Antibody variants against RNA polymerase subunit Rpb6

Our target is Rpb6, a small subunit shared by the nuclear RNA polymerases of eukaryotes. Here is the sequence we are working with: MTKYEKARILGTRALQISMNAPVLVDLEGETDPLQIAIKELREKKIPLVVRRFMPDGWYEDWTCEELLQ

The site combines a helical surface with neighbouring strands and a turn, and it mixes charged and hydrophobic side chains.

Our binder is an antibody Fv, which starts with these heavy and light chains: VH: QVQLQQSGPRLVRPSQTLSLTCAISGDSVSSSEAFWSWIRQSPSRGLEWLGRTYYVGSWYNDYAVSVKSRITVNPDTSRNQFTLQLNSVTPEDTALYYCARFDRIQVIAPGFYKDYWGQGTLVTVSS VL: QSALTQPASVSGSPGQSITISCTGTSSDARGWDRVNWYQQHPDKAPKVLLYEVSFRPSGVSSRFSGSKSGNTASLTISGLQAEDQADYHCSSLAEKGYWVFGGGTKLTVL

Computed backbone of the complex, before any changes:
């Protein structure tokens, strides 16, 4: 997972959480959408797919869990 | 915020080369997260994607089949811009030309998608 | 000859709902999942309204919705407003990463 992909994943997930998407981890008192998204990423719970457009004109779809391996 | 500013001639003679420039601010032409693209629009063809240049460890290009034999899109890292060259133009190449930035890396989810377009350049190909 | 077919024009009255269709050829099966919709006002560049068939970018009204069935994608505009008068374009990522656009639809708000 590149630094750019991580930033886009966290930003997108934080936006979803701020718009009342169900949170997939135990909040443990945390209310900040970005911090919640960071916890979700650490626990491999983020339900997002990253598309990488490849130089051969195609693309690959990767789950966040796949990118963390 | 990314902004794209186009420049180039508005009248080109048949058989000559159409050349346009797109200057980038707020991003780098060598960014690995972006496609730097050219699109044109005419009454007869509507919107037509022409091609792109992008950097992923090295420079790559993709071109539409309809123009592949005549088109070149080049980055200019020193001026932070990219160019369109379309050779051997005919009146059918008369169109409104746009440059655009599209994401190469996407998160597939609602709520976060953006592209950036230049202001457009109407190019007439006529004698 | 666009590979994506749209009606040339549609019209509606304020407050109504309208639907604009975008029909691809059967050879676009892999690319058809990636339908985008663009709104274009006169003398302006196109602006993305929907991507991946039905996803709205941040800042786009929920009055715009999208769906797909078979080879036909649809843009629906509910609660039609005067400022919705514009050209609407569909696009899809074709084989080998080339973008394809529909011919465009002129929406008139009566």

Every structure and every effect on binding comes from a computer model of the interface, and nothing is measured. Numbering runs sequentially along each chain. Each candidate makes one mutation in the running best and is compared with it.

We begin with heavy p.Ile108Leu, in CDR-H3, which is predicted to strengthen binding. Both residues make a backbone hydrogen bond with target Val49 and rest against target Val49 and Arg51. Elsewhere, hydrogen bonds to target Pro55 and Gly57 disappear, so the contacts do not explain the gain. Perhaps leucine's shape fits better. This becomes the running best.

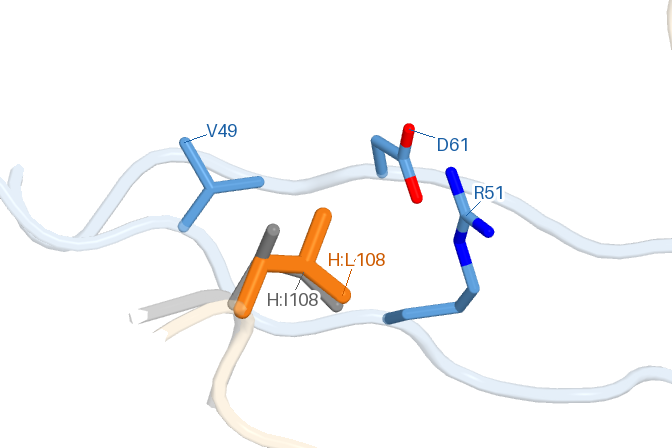
Heavy p.Ile108Leu, with the old side chain gray, the new one orange, and target Val49, Arg51 and Asp61 blue. Each close-up shows one of several predicted models, with close polar atoms joined by dashes; a bond that most other predictions lack is treated as absent in the text.

Light p.Arg34Val, in CDR-L1, ranks far better. Like arginine, valine lies against target Phe53 and Tyr59, and light Asp33 now gains a hydrogen bond to that tyrosine. A compact hydrophobic group probably suits these rings better than a long, charged one, which in the starting model also sits near the positive target Arg51. We carry the valine forward.

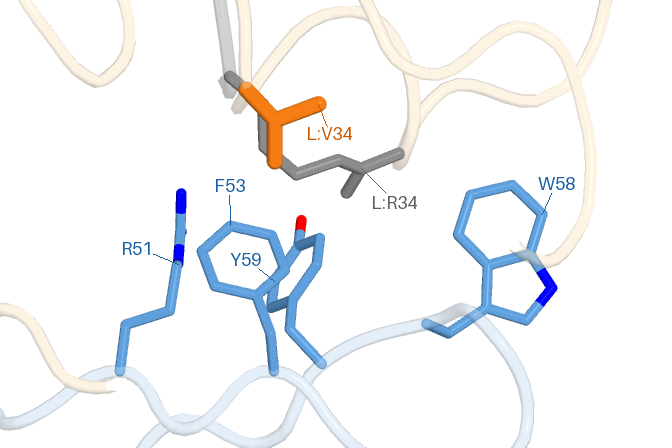
Light p.Arg34Val with target Arg51, Phe53, Trp58 and Tyr59.

With heavy p.Val107Ile, in CDR-H3, predicted binding is about the same. Valine nestles among target Arg8, Ile9, Thr12 and Leu48. Isoleucine keeps these neighbours and reaches target Val50, while heavy Ile105 gains a backbone hydrogen bond to target Arg8. There seems to be room for another carbon but no reward for it, so valine stays.

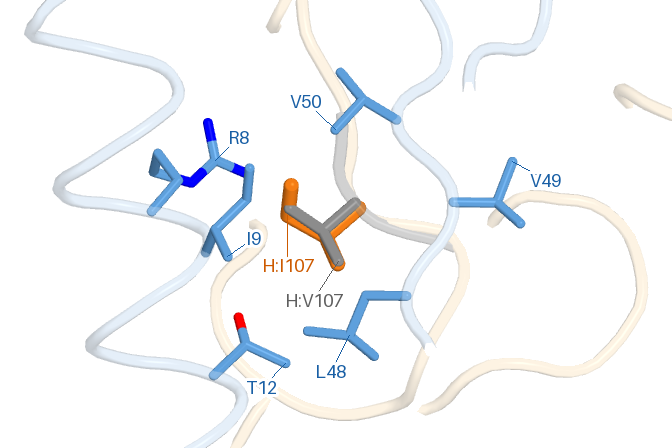
Heavy p.Val107Ile among target Arg8, Ile9, Thr12, Leu48 and Val50.

The candidate carrying heavy p.Arg104Trp, in the same loop, is expected to be a much weaker binder. Arginine holds target Phe53 through backbone pairing, a further hydrogen bond to its backbone, and packing. Tryptophan retains only the pairing, and heavy Tyr60 loses touch with target Pro55. The rigid ring presumably cannot copy arginine's reach and hydrogen bonding, and new contacts by its loop neighbours do not compensate.

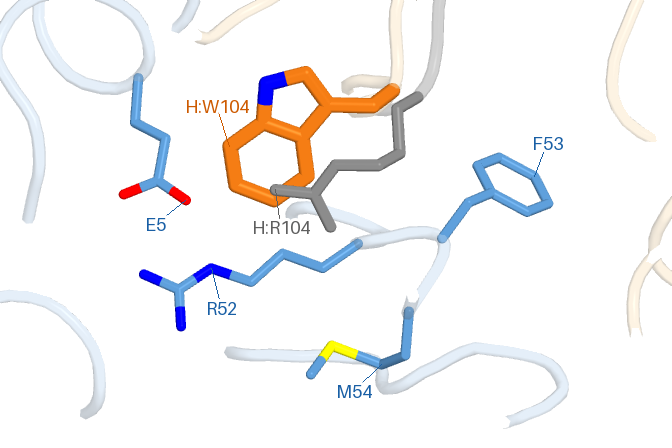
Heavy p.Arg104Trp beside target Glu5, Arg52, Phe53 and Met54.

Heavy p.Leu108Glu is predicted to weaken binding. Glutamate preserves leucine's contacts and even forms a salt bridge with target Arg51, but it also brings a negative charge close to target Asp61. That repulsion, along with a less hydrophobic partner for target Val49, may outweigh the bridge. We keep leucine.

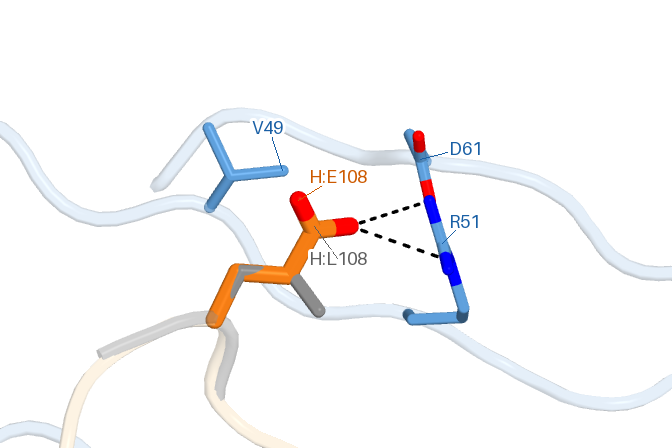
Heavy p.Leu108Glu with target Val49, Arg51 and Asp61.

Next comes heavy p.Val107Tyr, which ranks far worse. Tyrosine picks up target Glu5 and Val50 but gives up target Thr12. Contacts shift further along the loop too, with heavy Phe112 trading target Gly11 for Ile9. A space that accepts valine or isoleucine apparently cannot take a large ring without disturbing the loop.

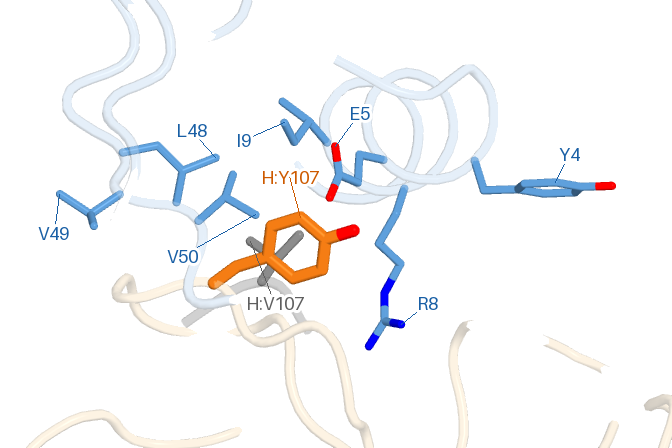
Heavy p.Val107Tyr among target Glu5, Arg8, Ile9, Leu48 and Val50.

In CDR-L3, light p.Trp99Val leaves the ranking essentially unchanged. Tryptophan leans on target Phe53, whereas valine has no consistent contact with the target. Several other binder residues touch that ring, which may make this contact dispensable. The running best keeps its tryptophan.

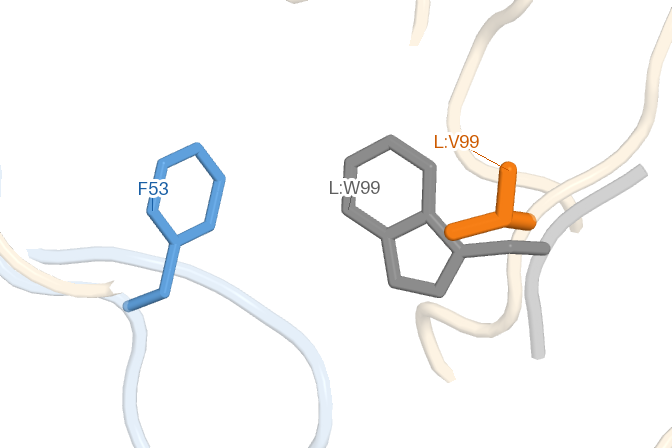
Light p.Trp99Val with target Phe53.

Back in CDR-H3, heavy p.Phe112Asn is expected to hurt. Phenylalanine covers target Arg8, Gly11, Thr12 and Leu15 on the helix, and makes a backbone hydrogen bond to that arginine. Asparagine only grazes the glycine and threonine. Glycine leaves a shallow patch on a helix, and a broad ring probably covers it better than a small polar amide.

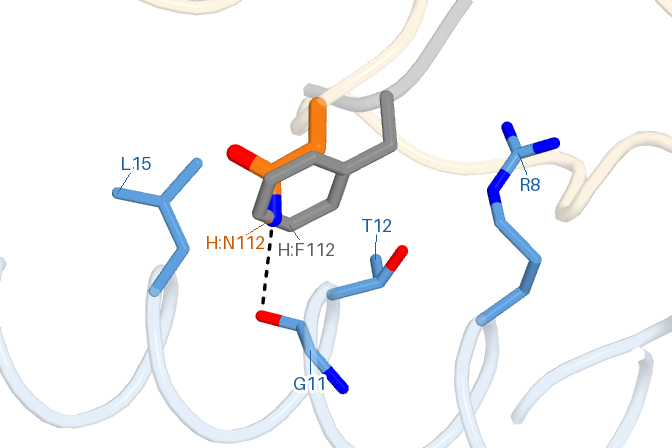
Heavy p.Phe112Asn beside target Arg8, Gly11, Thr12 and Leu15.

Heavy p.Gln106Thr, also in CDR-H3, ranks about level with the running best. The backbone hydrogen bond with target Arg51 survives, while glutamine's packing against target Phe53 goes. That packing seems to add little, but with no gain from threonine, we do not take the mutation forward.

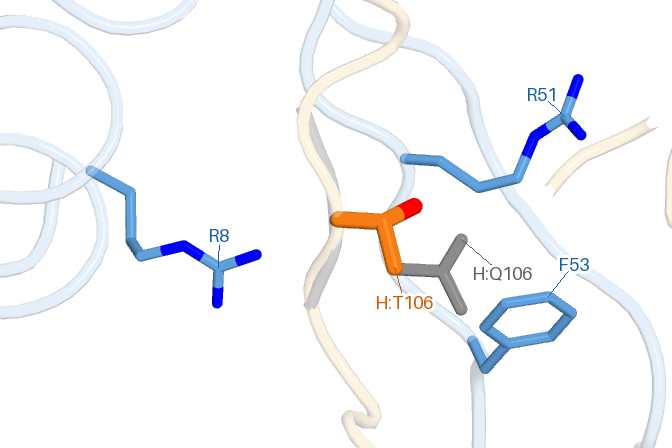
Heavy p.Gln106Thr with target Arg8, Arg51 and Phe53.

For light p.Gly31Ser, in CDR-L1, the prediction is no real change in binding. Glycine and serine each just brush target Trp58, so the added hydroxyl seems to have little to work with. Glycine remains.

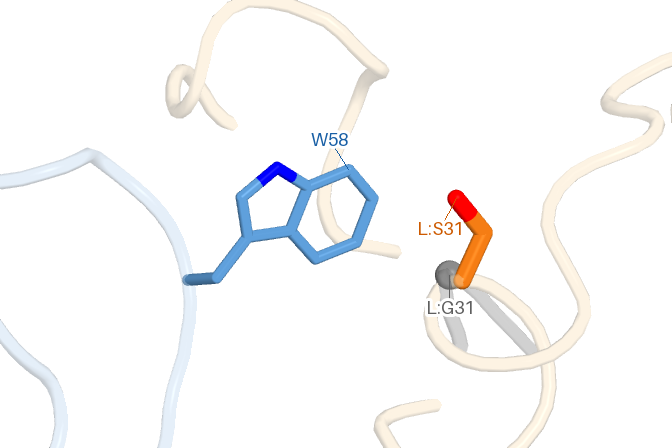
Light p.Gly31Ser near target Trp58.

Moving to CDR-H2, heavy p.Tyr54Phe is expected neither to help nor to hurt. Either ring sits against target Pro55. The starting design's hydrogen bond to that proline's backbone is already absent from the running best, which may be why the hydroxyl is not missed. We stay with tyrosine.

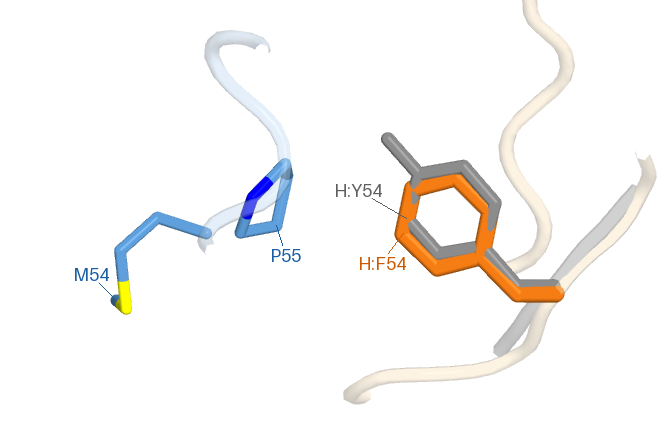
Heavy p.Tyr54Phe beside target Met54 and Pro55.

Light p.Asp33Tyr, in CDR-L1, ranks worse. The backbone hydrogen bond to target Arg51 persists, but aspartate's hydrogen bond to target Tyr59 gives way to packing. A carboxylate is a good acceptor for a tyrosine hydroxyl, and contact between the two tyrosines appears to be a poor substitute.

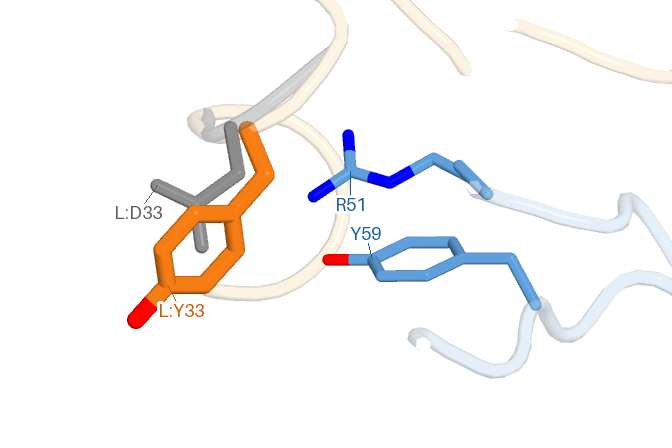
Light p.Asp33Tyr with target Arg51 and Tyr59.

Now take heavy p.Leu108Phe, which is predicted to weaken binding greatly. The ring keeps the contacts with target Val49 and Arg51 and extends to target Asp61, so lost contacts are not the explanation. More likely, it crowds the site or shields that aspartate from water. Leucine holds its place.

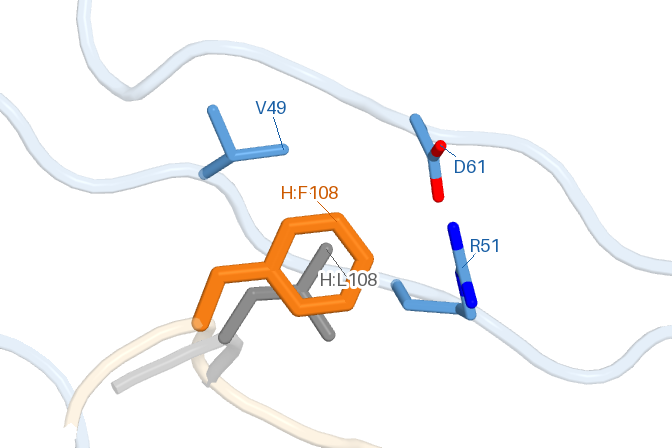
Heavy p.Leu108Phe beside target Val49, Arg51 and Asp61.

In CDR-L2, light p.Glu52Trp is expected to hurt badly. Glutamate forms a salt bridge with target Arg51, while tryptophan merely lies against it. With the antibody gathered around that arginine, removing its negative partner probably leaves a partly buried charge unbalanced.

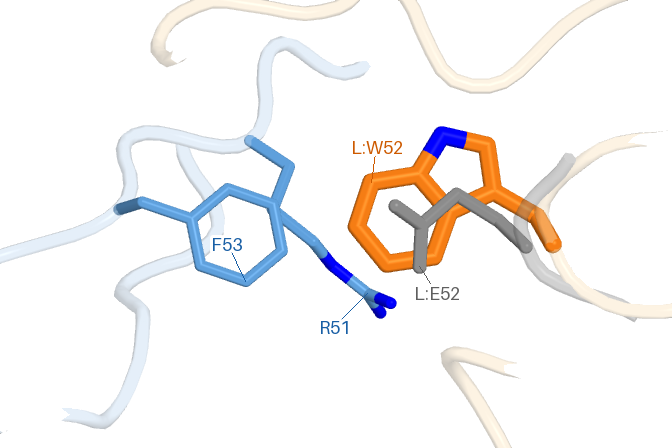
Light p.Glu52Trp with target Arg51 and Phe53.

The candidate with light p.Asp33Trp is expected to be a weaker binder. The backbone still bonds to target Arg51, but the hydrogen bond to target Tyr59 is gone, and new packing by light Leu93 on that tyrosine does not make up for it. Both aromatic replacements lose this bond and rank worse, which suggests that it matters.

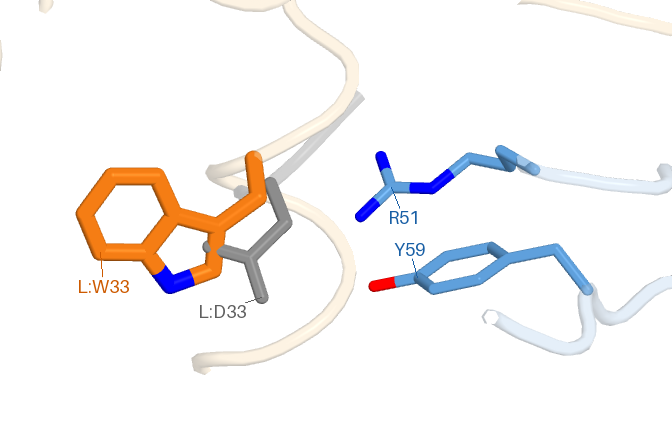
Light p.Asp33Trp beside target Arg51 and Tyr59.

Light p.Asp28Phe, in CDR-L1, makes little difference to the ranking. Aspartate touches target Trp58, whereas phenylalanine finds no lasting partner, and light Arg30 loses its contact with target Tyr59. These interactions look peripheral, and the running best stands.

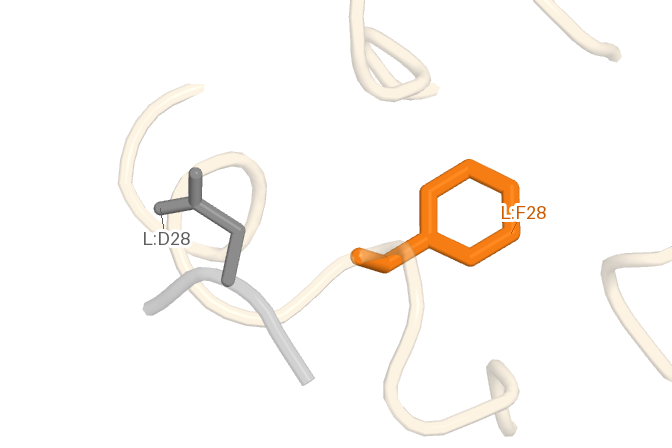
Light p.Asp28Phe, with the old binder laid onto the new pose and no target residue near enough to draw.

Heavy p.Gln106Val is predicted to strengthen binding. Like threonine, valine keeps the backbone hydrogen bond with target Arg51 and gives up the packing on target Phe53, so contacts alone cannot explain the gain. Both residues branch close to the backbone and favor an extended strand, but valine has a methyl where threonine has a hydroxyl. That shape combined with a nonpolar surface may be what helps. This candidate becomes the running best.

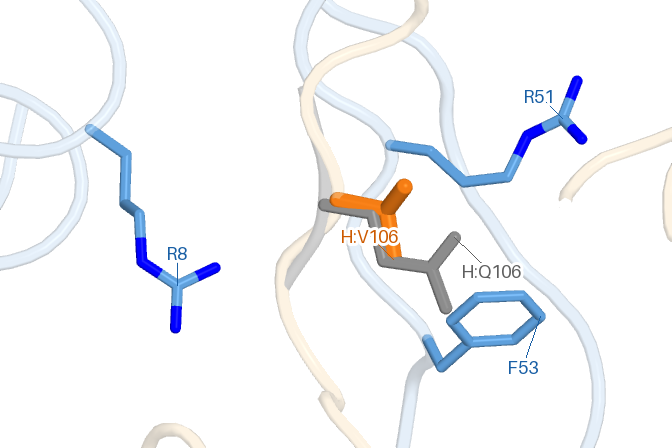
Heavy p.Gln106Val with target Arg8, Arg51 and Phe53.

With heavy p.Pro110Gln, in CDR-H3, expected binding hardly moves. Either residue only skims target Thr12, and although heavy Phe112 loses contact with target Leu15, there is no clear cost. We keep proline.

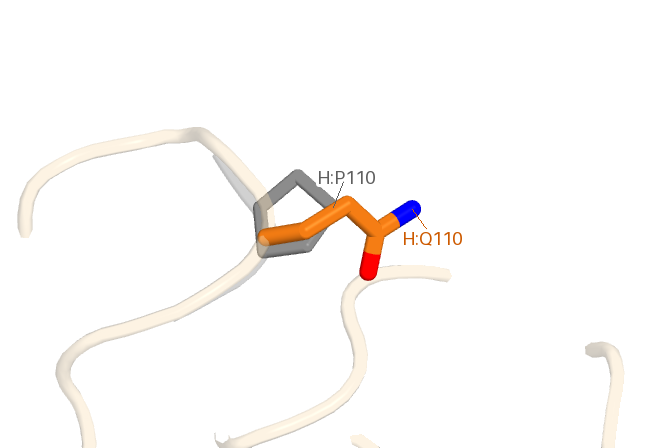
Heavy p.Pro110Gln, with no target residue close enough to show.

The best design overall therefore carries heavy p.Ile108Leu, light p.Arg34Val and heavy p.Gln106Val. It ranks far better than the start, and its interface is predicted with confidence. Here are its chains: VH: QVQLQQSGPRLVRPSQTLSLTCAISGDSVSSSEAFWSWIRQSPSRGLEWLGRTYYVGSWYNDYAVSVKSRITVNPDTSRNQFTLQLNSVTPEDTALYYCARFDRIVVLAPGFYKDYWGQGTLVTVSS VL: QSALTQPASVSGSPGQSITISCTGTSSDARGWDVVNWYQQHPDKAPKVLLYEVSFRPSGVSSRFSGSKSGNTASLTISGLQAEDQADYHCSSLAEKGYWVFGGGTKLTVL

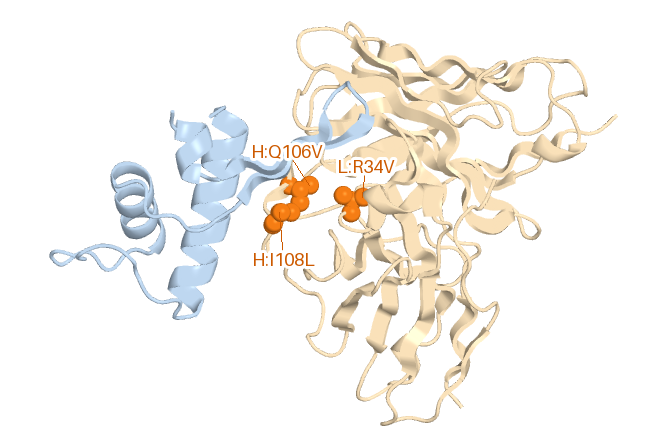
The whole final complex, with the target pale blue, the binder pale orange and the side chains that differ from the start as orange spheres.

So what does this target want? The predictions favor a CDR-H3 that pairs with the target strand, backbone to backbone, through heavy positions 104, 106 and 108. They favor arginine at heavy 104 to hold target Phe53, valine at heavy 106, valine or isoleucine at heavy 107 between helix and strand, and leucine at heavy 108. Heavy Phe112 supplies a ring to cover the helix.

On the light chain, they favor a small hydrophobic residue at 34 against target Phe53 and Tyr59, aspartate at 33 to hydrogen bond with that tyrosine, and glutamate at 52 to balance target Arg51. Heavy 54 and 110 and light 28, 31 and 99 tolerate the one replacement tried at each. The things to avoid, by these predictions, are aromatic rings at heavy 104, 107 and 108 or light 33 and 52, a negative charge at heavy 108 beside target Asp61, and a small polar residue in place of heavy Phe112.